# Fitting a nanobody to an acidic site on an S24 family peptidase

Aspartates are awkward neighbors at a protein interface. Their charged side chains are comfortable in water, and a binder that covers them must offer something in return. This site on an S24 family peptidase from Lactobacillales mixes several aspartates with basic, aromatic and aliphatic residues, spread over strands and loops. Our binder is a nanobody, which can meet them with its framework and its three variable loops, CDR1, CDR2 and CDR3.

Target sequence: MIPYQVEEEQSLSAGRGEAYTDEVGKDVVYWDKDIKHDRAIVIRGNSMEPDYHYGQIALIKYQGCVDINGDVYAVDDIDRGLAYIKSVYVEDDYIRLVSLNDDIDFEGNRLFPDILLPRDENTRIIGKVVEAFTPIEKNF

Starting nanobody: DVQLVESGGGLVQPGGSLRLSCAASESSFIKYAMAWYRQGPGEQRELVAVILRKDRTIYADSVKGRFTISRDNAKNMVYLLMSNLRPEDTAVYYCNRKGVEPWGQGTQVTVSS

Computed backbone of the complex, before any changes:
Amino acid sequence: MIPYQVEEEQSLSAGRGEAYTDEVGKDVVYWDKDIKHDRAIVIRGNSMEPDYHYGQIALIKYQGCVDINGDVYAVDDIDRGLAYIKSVYVEDDYIRLVSLNDDIDFEGNRLFPDILLPRDENTRIIGKVVEAFTPIEKNF
Amino acid sequence: DVQLVESGGGLVQPGGSLRLSCAASESSFIKYAMAWYRQGPGEQRELVAVILRKDRTIYADSVKGRFTISRDNAKNMVYLLMSNLRPEDTAVYYCNRKGVEPWGQGTQVTVSS
């Protein structure tokens, strides 16, 4: 069993950050595999279903650029102080964040519409999601 | 681990068509976002097309209107129909779930007179 120090997704928005990141807001979860990573983030939404489930752990390796459009990255929206884990496309004028959950509501509108961020210093690529897993839980 | 096997590549003249196939060893695997990528000689691998679980499709600008990604869940298959092929489409084509390693061997497409 390998321990992982996990954080909430919004802790990734260090673009505003004066926070001490060593131990604050971290919990420990366990998995059988030992995967190299820089950050481990708890997924708290459904926008990336079914590829990523609520409560899964996303492992991020630091990388300052999108090397393959459409791959999954952690992105810092510095202006809003929000971080996202999405499928990312670098376009001429924008960085497009695409939710892998393409569900629609009863009116035909996408439940998780694309997010367009400016292609400037206020949008920062934090890193690539290299793995996602469901933590091991005890059986009684 | 899931095995993905690409096939359907070959030599084709400009303006021609090919259909690439991607067979997954596990039926649950194609419920995810699936993608075709390509890598030309001396180039970095690039996204070609994506299909999401409710069949939203996203294409690279260079292939829009010429390529169609599709899925057949009953056969556990993902396809790439390539039409009006150009020499610039020459590459090894890979199928994968987005962001998942390792990559398969791919299938070679060569567009030449």

Residues are numbered sequentially along each chain, without an antibody numbering scheme. All structures and binding effects described here are computed predictions, not measurements. Each variant is built on and compared with the working design, the best one so far.

## 1. R97E, K98G and G99L

Problem: What happens when the nanobody's CDR3 takes R97E, K98G and G99L together?

Solution: The variant is predicted to destabilize the complex severely and is dropped. Originally, Arg97 grazes target Asp51, Lys98 hydrogen-bonds to the backbone of target Gly70 and rests against Leu100, and Gly99 has no steady partner. The variant finds no reliable binding orientation. Removing two positive charges and adding a negative one may suit this acidic site poorly, but no single substitution can be blamed.

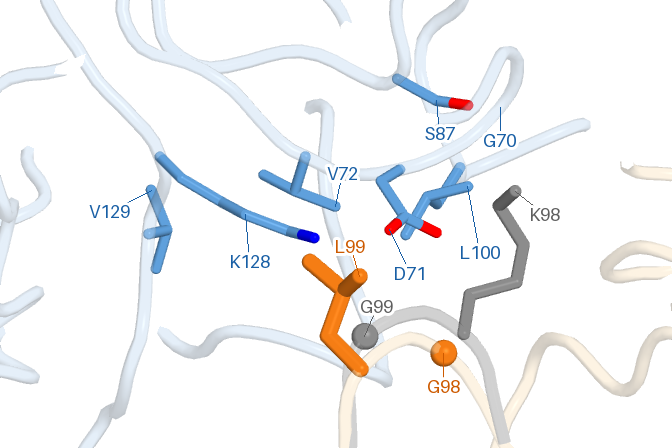
K98G and G99L overlaid on the earlier pose near target Gly70, Asp71 and Leu100, with old side chains gray, new ones orange and target residues blue. Each close-up shows one of several predicted models, with close polar atoms joined by dashes; the discussion ignores those that don't recur across predictions.

## 2. R97L

Problem: How does a hydrophobic side chain fare in CDR3, with R97L alone?

Solution: Affinity is expected to fall sharply, so Arg97 stays. Its only contact is a faint one with target Asp51, yet the leucine variant cannot be placed with confidence. Arginine may supply electrostatic attraction or support the loop's shape.

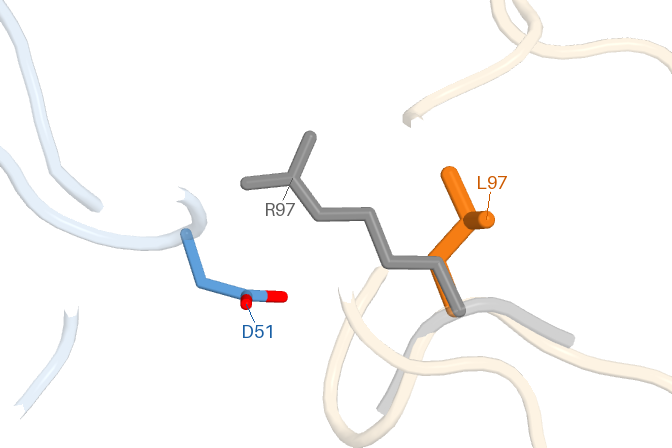
R97L overlaid on the earlier pose beside target Asp51.

## 3. R97N

Problem: What about R97N, which puts a neutral, polar amide at the same position?

Solution: This too is predicted to destabilize the complex greatly, and it is set aside. Asparagine can form hydrogen bonds, but no dependable pose emerges. Together with the leucine result, this suggests that arginine's charge or length matters more than its light touch on target Asp51 implies.

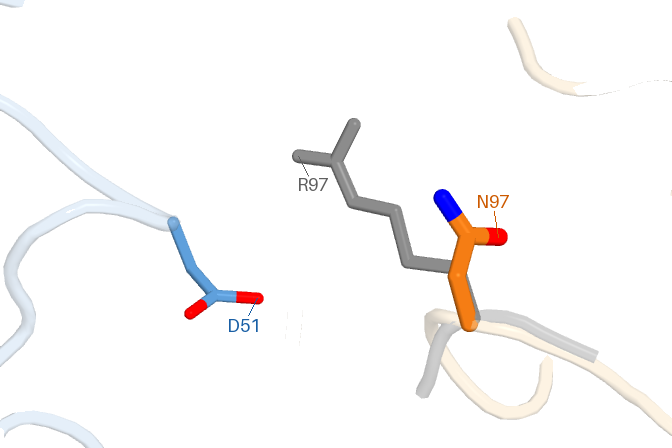
R97N overlaid on the earlier pose next to target Asp51.

## 4. R53S, K54R and G99D

Problem: What follows from combining R53S and K54R in CDR2 with G99D in CDR3?

Solution: A large reduction in affinity is expected, and the starting design stands. There, Arg53 and Lys54 both form salt bridges with target Asp103, while lying against Pro50 and Asp102, respectively. The variant has no trustworthy pose. It again shifts the binder toward negative charge, a plausible liability, though the three effects cannot be separated.

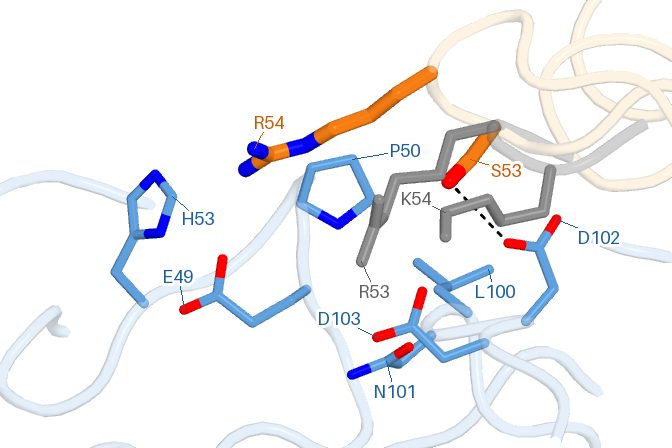
R53S and K54R near target Pro50, Asp102 and Asp103.

## 5. V50K

Problem: What does V50K do at the start of CDR2?

Solution: It is predicted to stabilize the complex and joins the working design. Valine only brushes target Tyr89, whereas lysine hydrogen-bonds to the backbone of target Gly70. A long side chain tipped with a donor seems well suited to reaching that carbonyl. It is something of a handover, since the binder's Lys98 loses its own bond to Gly70 and its packing on target Leu100.

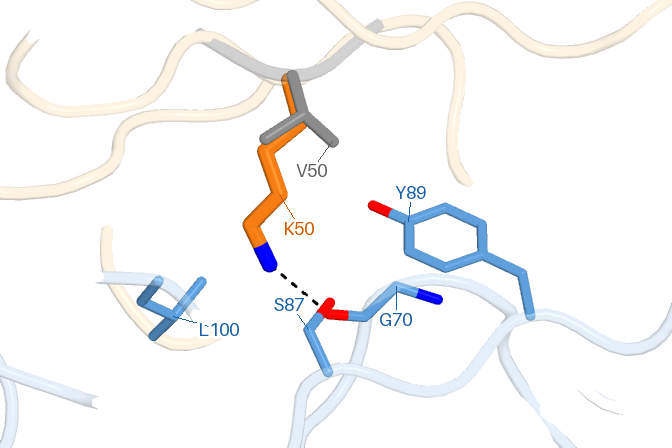
V50K among target Gly70, Ser87, Tyr89 and Leu100.

## 6. G99N

Problem: How does CDR3 respond to gaining a side chain through G99N?

Solution: Predicted affinity is essentially unchanged, and glycine remains. Gly99 sits at the edge of contact with target Asp71 and Lys128, and asparagine merely skims Val72 and Val129. The amide fits but forms no steady hydrogen bond in this setting.

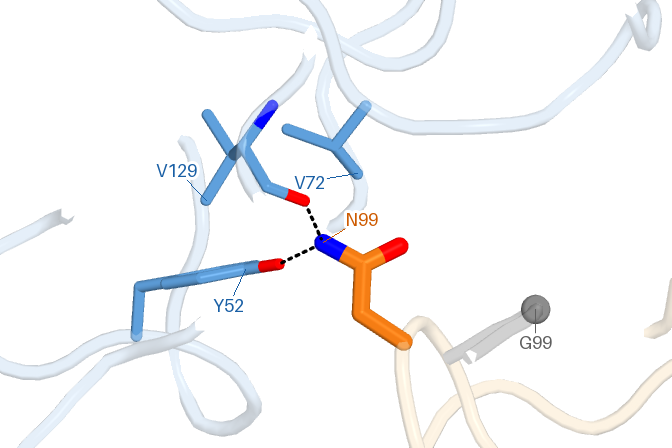
G99N near target Tyr52, Val72 and Val129, with the earlier binder overlaid on the new pose.

## 7. K50V and K54A

Problem: What happens in CDR2 when the reversal K50V accompanies K54A?

Solution: The pair is predicted to destabilize the complex heavily and is discarded. It removes Lys50, the partner of target Gly70, and Lys54, which lies against target Asp102 and Asp103. No convincing pose remains. The starting design holds a pose with Val50, so losing Lys54 probably adds to the damage.

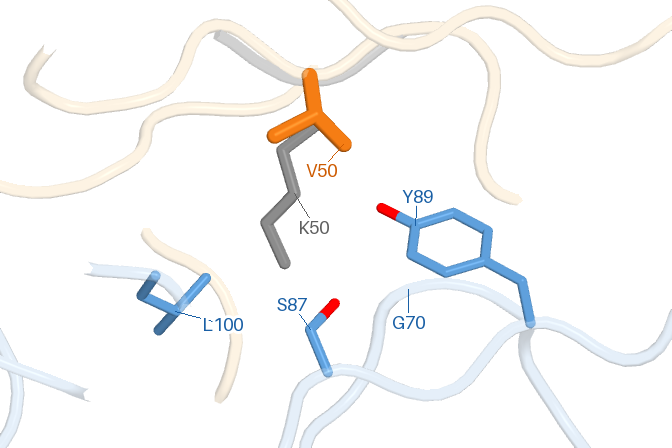
K50V overlaid on the earlier pose near target Gly70, Ser87 and Tyr89.

## 8. Y32L

Problem: What is the effect of trading aromatic for aliphatic with Y32L in CDR1?

Solution: Affinity is expected to stay about level, and the working design keeps tyrosine. Both side chains nestle against target Pro50 and Asp51. The position apparently needs a surface to pack with, and neither the ring nor its hydroxyl seems essential.

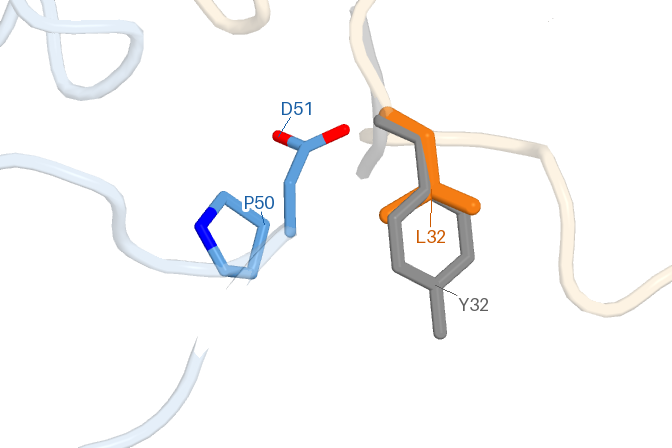
Y32L against target Pro50 and Asp51.

## 9. R56W

Problem: The binder's Arg56, in CDR2, lies near both acidic and basic target residues. How does R56W fare?

Solution: Tryptophan is expected to reduce affinity greatly and is not kept. It preserves the backbone hydrogen bond to target Asp102 and the packing against Asp102 and Arg110, and it removes a like-charge encounter with Arg110. However, the salt bridge to target Asp114 disappears. That pairing appears to be worth more here than the repulsion costs.

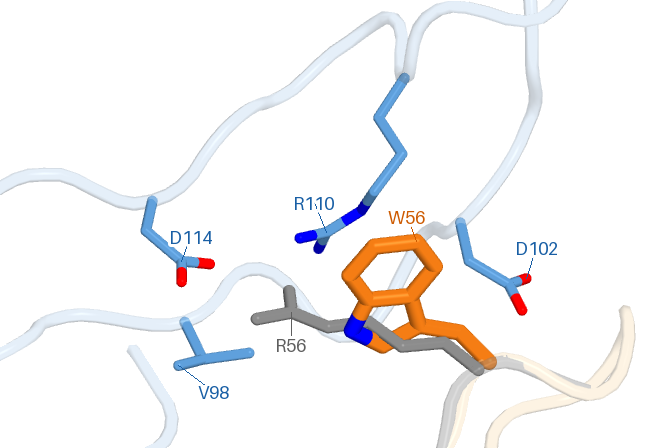
R56W near target Asp102, Arg110 and Asp114.

## 10. K50V and K54G

Problem: What if K50V is paired with K54G, leaving that CDR2 position without a side chain?

Solution: Strong destabilization is predicted, so both lysines stay. Val50 gives up the bond to target Gly70, and the binder's Lys98 reclaims it. Gly54 retains the backbone hydrogen bond to target Asp102 but loses the packing against Asp102 and Asp103. Lys54 probably contributes through its side chain too, although the comparison includes the cost of K50V.

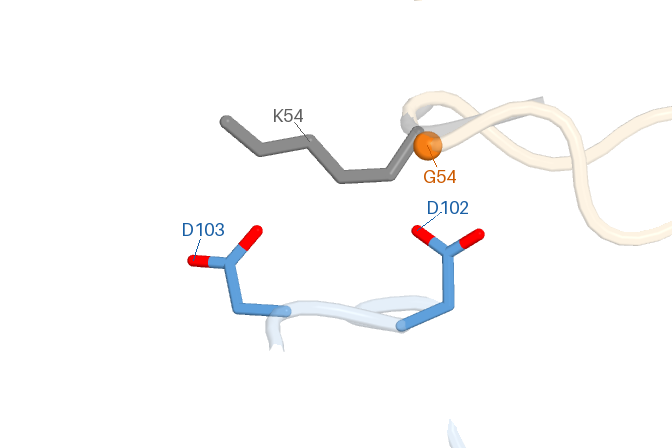
K54G beside target Asp102 and Asp103.

## 11. K98Q and G99Q

Problem: What do two neighboring glutamines, K98Q and G99Q, bring to CDR3?

Solution: They are expected to enhance affinity, and this variant becomes the working design. Lys98 and Gly99 had only marginal contacts. Gln98 now packs against target Leu100, while Gln99 meets Asp71, Val72 and Lys128 and hydrogen-bonds to the backbones of Val72 and Val129. An amide both donates and accepts hydrogen bonds, which suits exposed strand backbone.

Elsewhere, the binder's Asp55 gains a salt bridge to target Arg110, and framework Tyr37 loses its bond to target Asp71. The credit belongs to the two substitutions jointly.

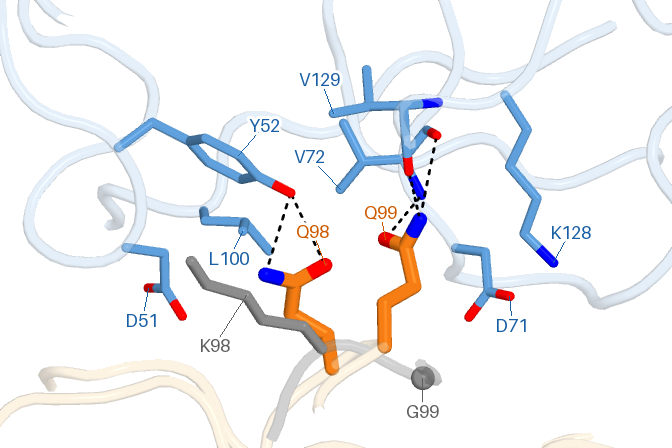
K98Q and G99Q near target Asp71, Val72, Leu100 and Val129.

## 12. R56G

Problem: How does CDR2 behave with R56G?

Solution: The complex is predicted to be much less stable, and arginine is retained. Glycine loses the salt bridge to target Asp114 and the backbone bond to Asp102, which it now hardly reaches. The neighboring Asp55 also loses its bonds to target Asp102 and Arg110. Lys54 gains a salt bridge to target Asp103, but the added flexibility may loosen the loop overall.

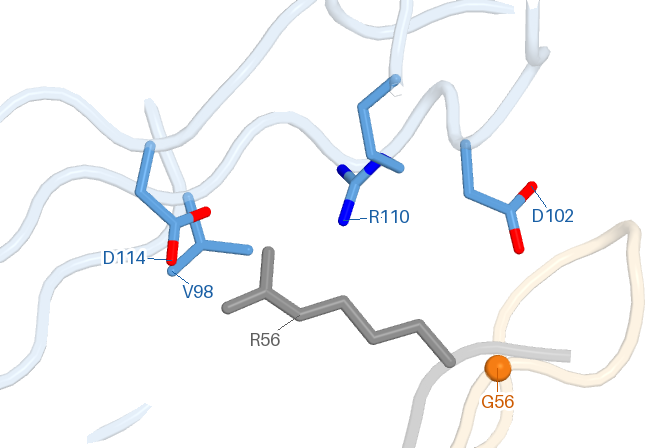
R56G near target Asp102, Arg110 and Asp114.

## 13. I58Y

Problem: What does a larger, hydroxyl-bearing side chain do in CDR2, with I58Y?

Solution: It is expected to reduce affinity, so Ile58 stays. Isoleucine packs against target Tyr89. Tyrosine keeps that contact, adds Val98 and hydrogen-bonds to Arg110 and Asp114. The binder's Ala33, Tyr37 and Lys54 also gain polar contacts, while Asp55 loses its bonds to target Asp102 and Arg110. That rearrangement may carry a cost, but the contacts do not clearly explain the result.

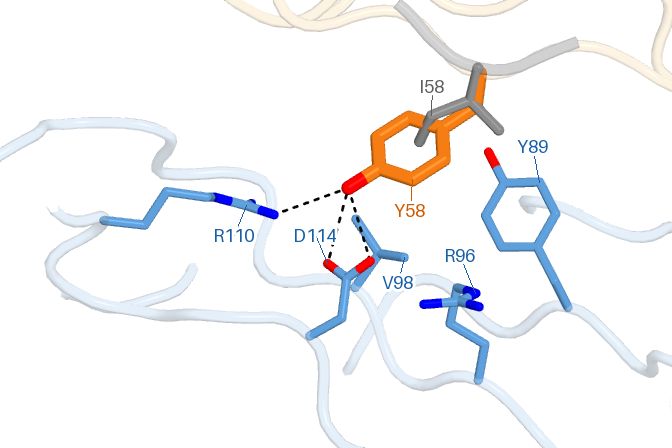
I58Y among target Tyr89, Val98, Arg110 and Asp114.

## 14. A33D

Problem: What follows when A33D places a carboxylate in CDR1?

Solution: A steep drop in affinity is predicted, and alanine remains. Ala33 lies just within reach of target Asp51 and Leu100, and the aspartate variant yields no credible pose. A negative charge between another carboxylate and a hydrophobic side chain is likely to be both repelled and poorly solvated.

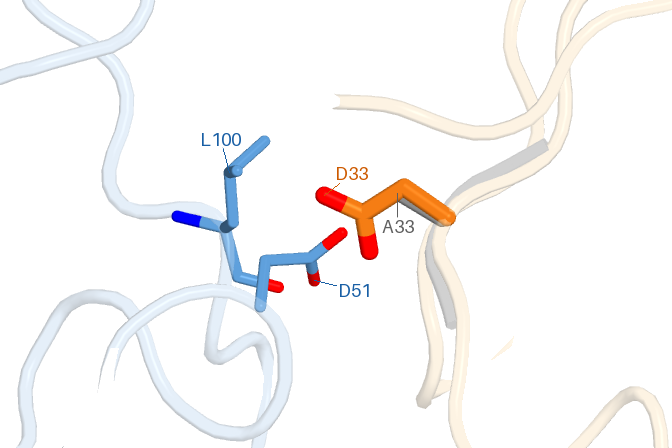
A33D overlaid on the earlier pose near target Asp51 and Leu100.

## 15. Y32K and R56P

Problem: How do Y32K in CDR1 and R56P in CDR2 work together?

Solution: They are predicted to destabilize the complex profoundly, and neither is adopted. Tyr32 had covered target Pro50 and Asp51, and Arg56 had bonded to Asp102 and Asp114. No pose can now be trusted. Proline lacks both charge and a backbone NH, making it a reasonable suspect given the other position 56 variants, but Y32K is not tested alone.

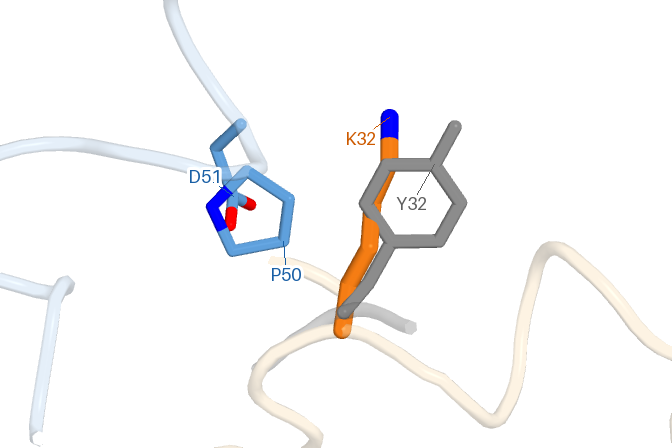
Y32K beside target Pro50 and Asp51.

## 16. I58Y, Q99N and V100A

Problem: What happens when I58Y in CDR2 comes with Q99N and V100A in CDR3?

Solution: The combination is predicted to stabilize the complex, and all three enter the working design. Tyr58 again adds target Val98, Arg110 and Asp114 to the Tyr89 contact. The shorter Asn99 lets go of target Lys128 but keeps the bonds to the Val72 and Val129 backbones. Neither valine nor alanine at binder position 100 touches the target steadily.

The binder's Tyr37 regains target Asp71 and Lys54 pairs with Asp103, while Asp55 and Arg56 lose their salt bridges. Since I58Y alone is unfavorable, the CDR3 substitutions may let both loops seat together more comfortably.

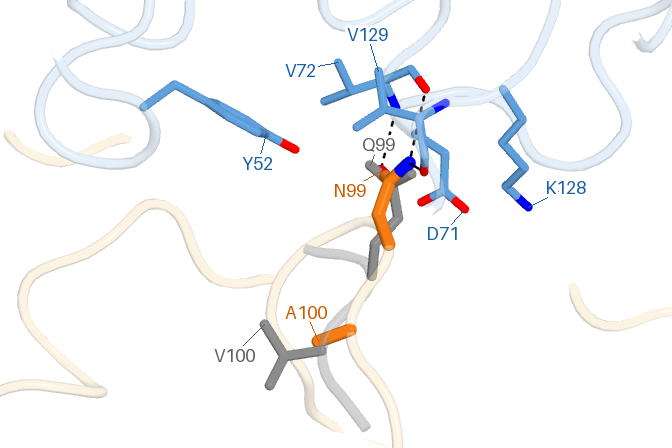
Q99N and V100A near target Asp71, Val72, Lys128 and Val129.

## 17. R53N

Problem: What does exchanging a charge for an amide do in CDR2, with R53N?

Solution: Little change in affinity is expected, and Arg53 stays. Both residues pack against target Pro50. Asparagine gives up the salt bridge to target Asp103 and instead hydrogen-bonds to the backbone of Asp102, apparently an even trade.

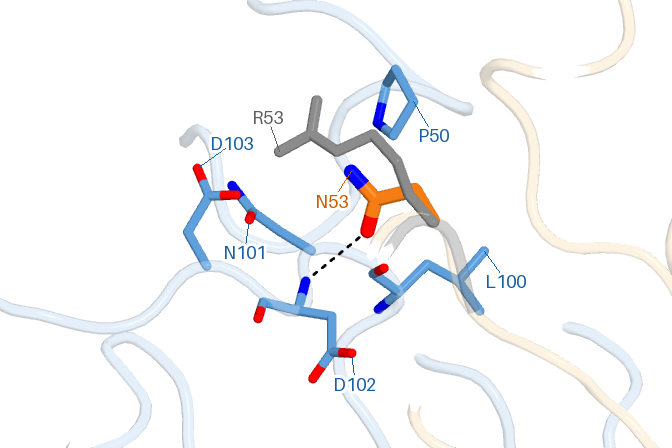
R53N near target Pro50, Asp102 and Asp103.

## The resulting design

Variant 16 is the best overall. Relative to the start it carries V50K, I58Y, K98Q, G99N and V100A, and it is predicted to bind far more strongly, with a confidently modelled interface.

Final nanobody: DVQLVESGGGLVQPGGSLRLSCAASESSFIKYAMAWYRQGPGEQRELVAKILRKDRTYYADSVKGRFTISRDNAKNMVYLLMSNLRPEDTAVYYCNRQNAEPWGQGTQVTVSS

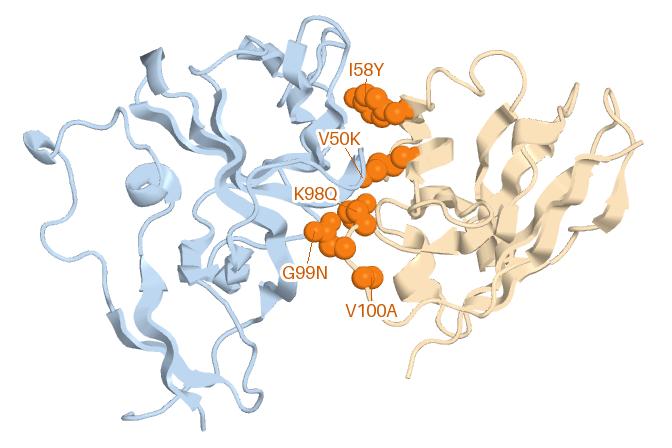
The whole final complex, with the target pale blue, the binder pale orange and side chains that differ from the start as orange spheres.

## What this target wants

The predictions favor long, basic side chains at several binder positions. Lys50 reaches target Gly70 and Ser87, Lys54 pairs with Asp103, and Arg97 forms a salt bridge with Asp51 in the final model. Arg56 is preferred to every replacement tried, even though its final contacts are with target Asp102 and Arg110, without the Asp114 salt bridge.

In CDR3, the models favor a pair of amides: Gln98 against target Asp51, Asp71 and Leu100, and Asn99 bonded to the Val72 and Val129 backbones. Binder Tyr58 suits the patch around target Tyr89, but is favored only alongside Q99N and V100A. Binder Tyr37, Leu47 and Leu52 supply further packing and are never varied. Position 32 accepts tyrosine or leucine, and position 53 accepts arginine or asparagine.

The predictions argue against placing an acid at binder position 33, replacing Arg56 or Arg97, or stripping away the lysines at 50 and 54. They also favor judging substitutions in context, since a side chain that adds contacts can still lower predicted affinity.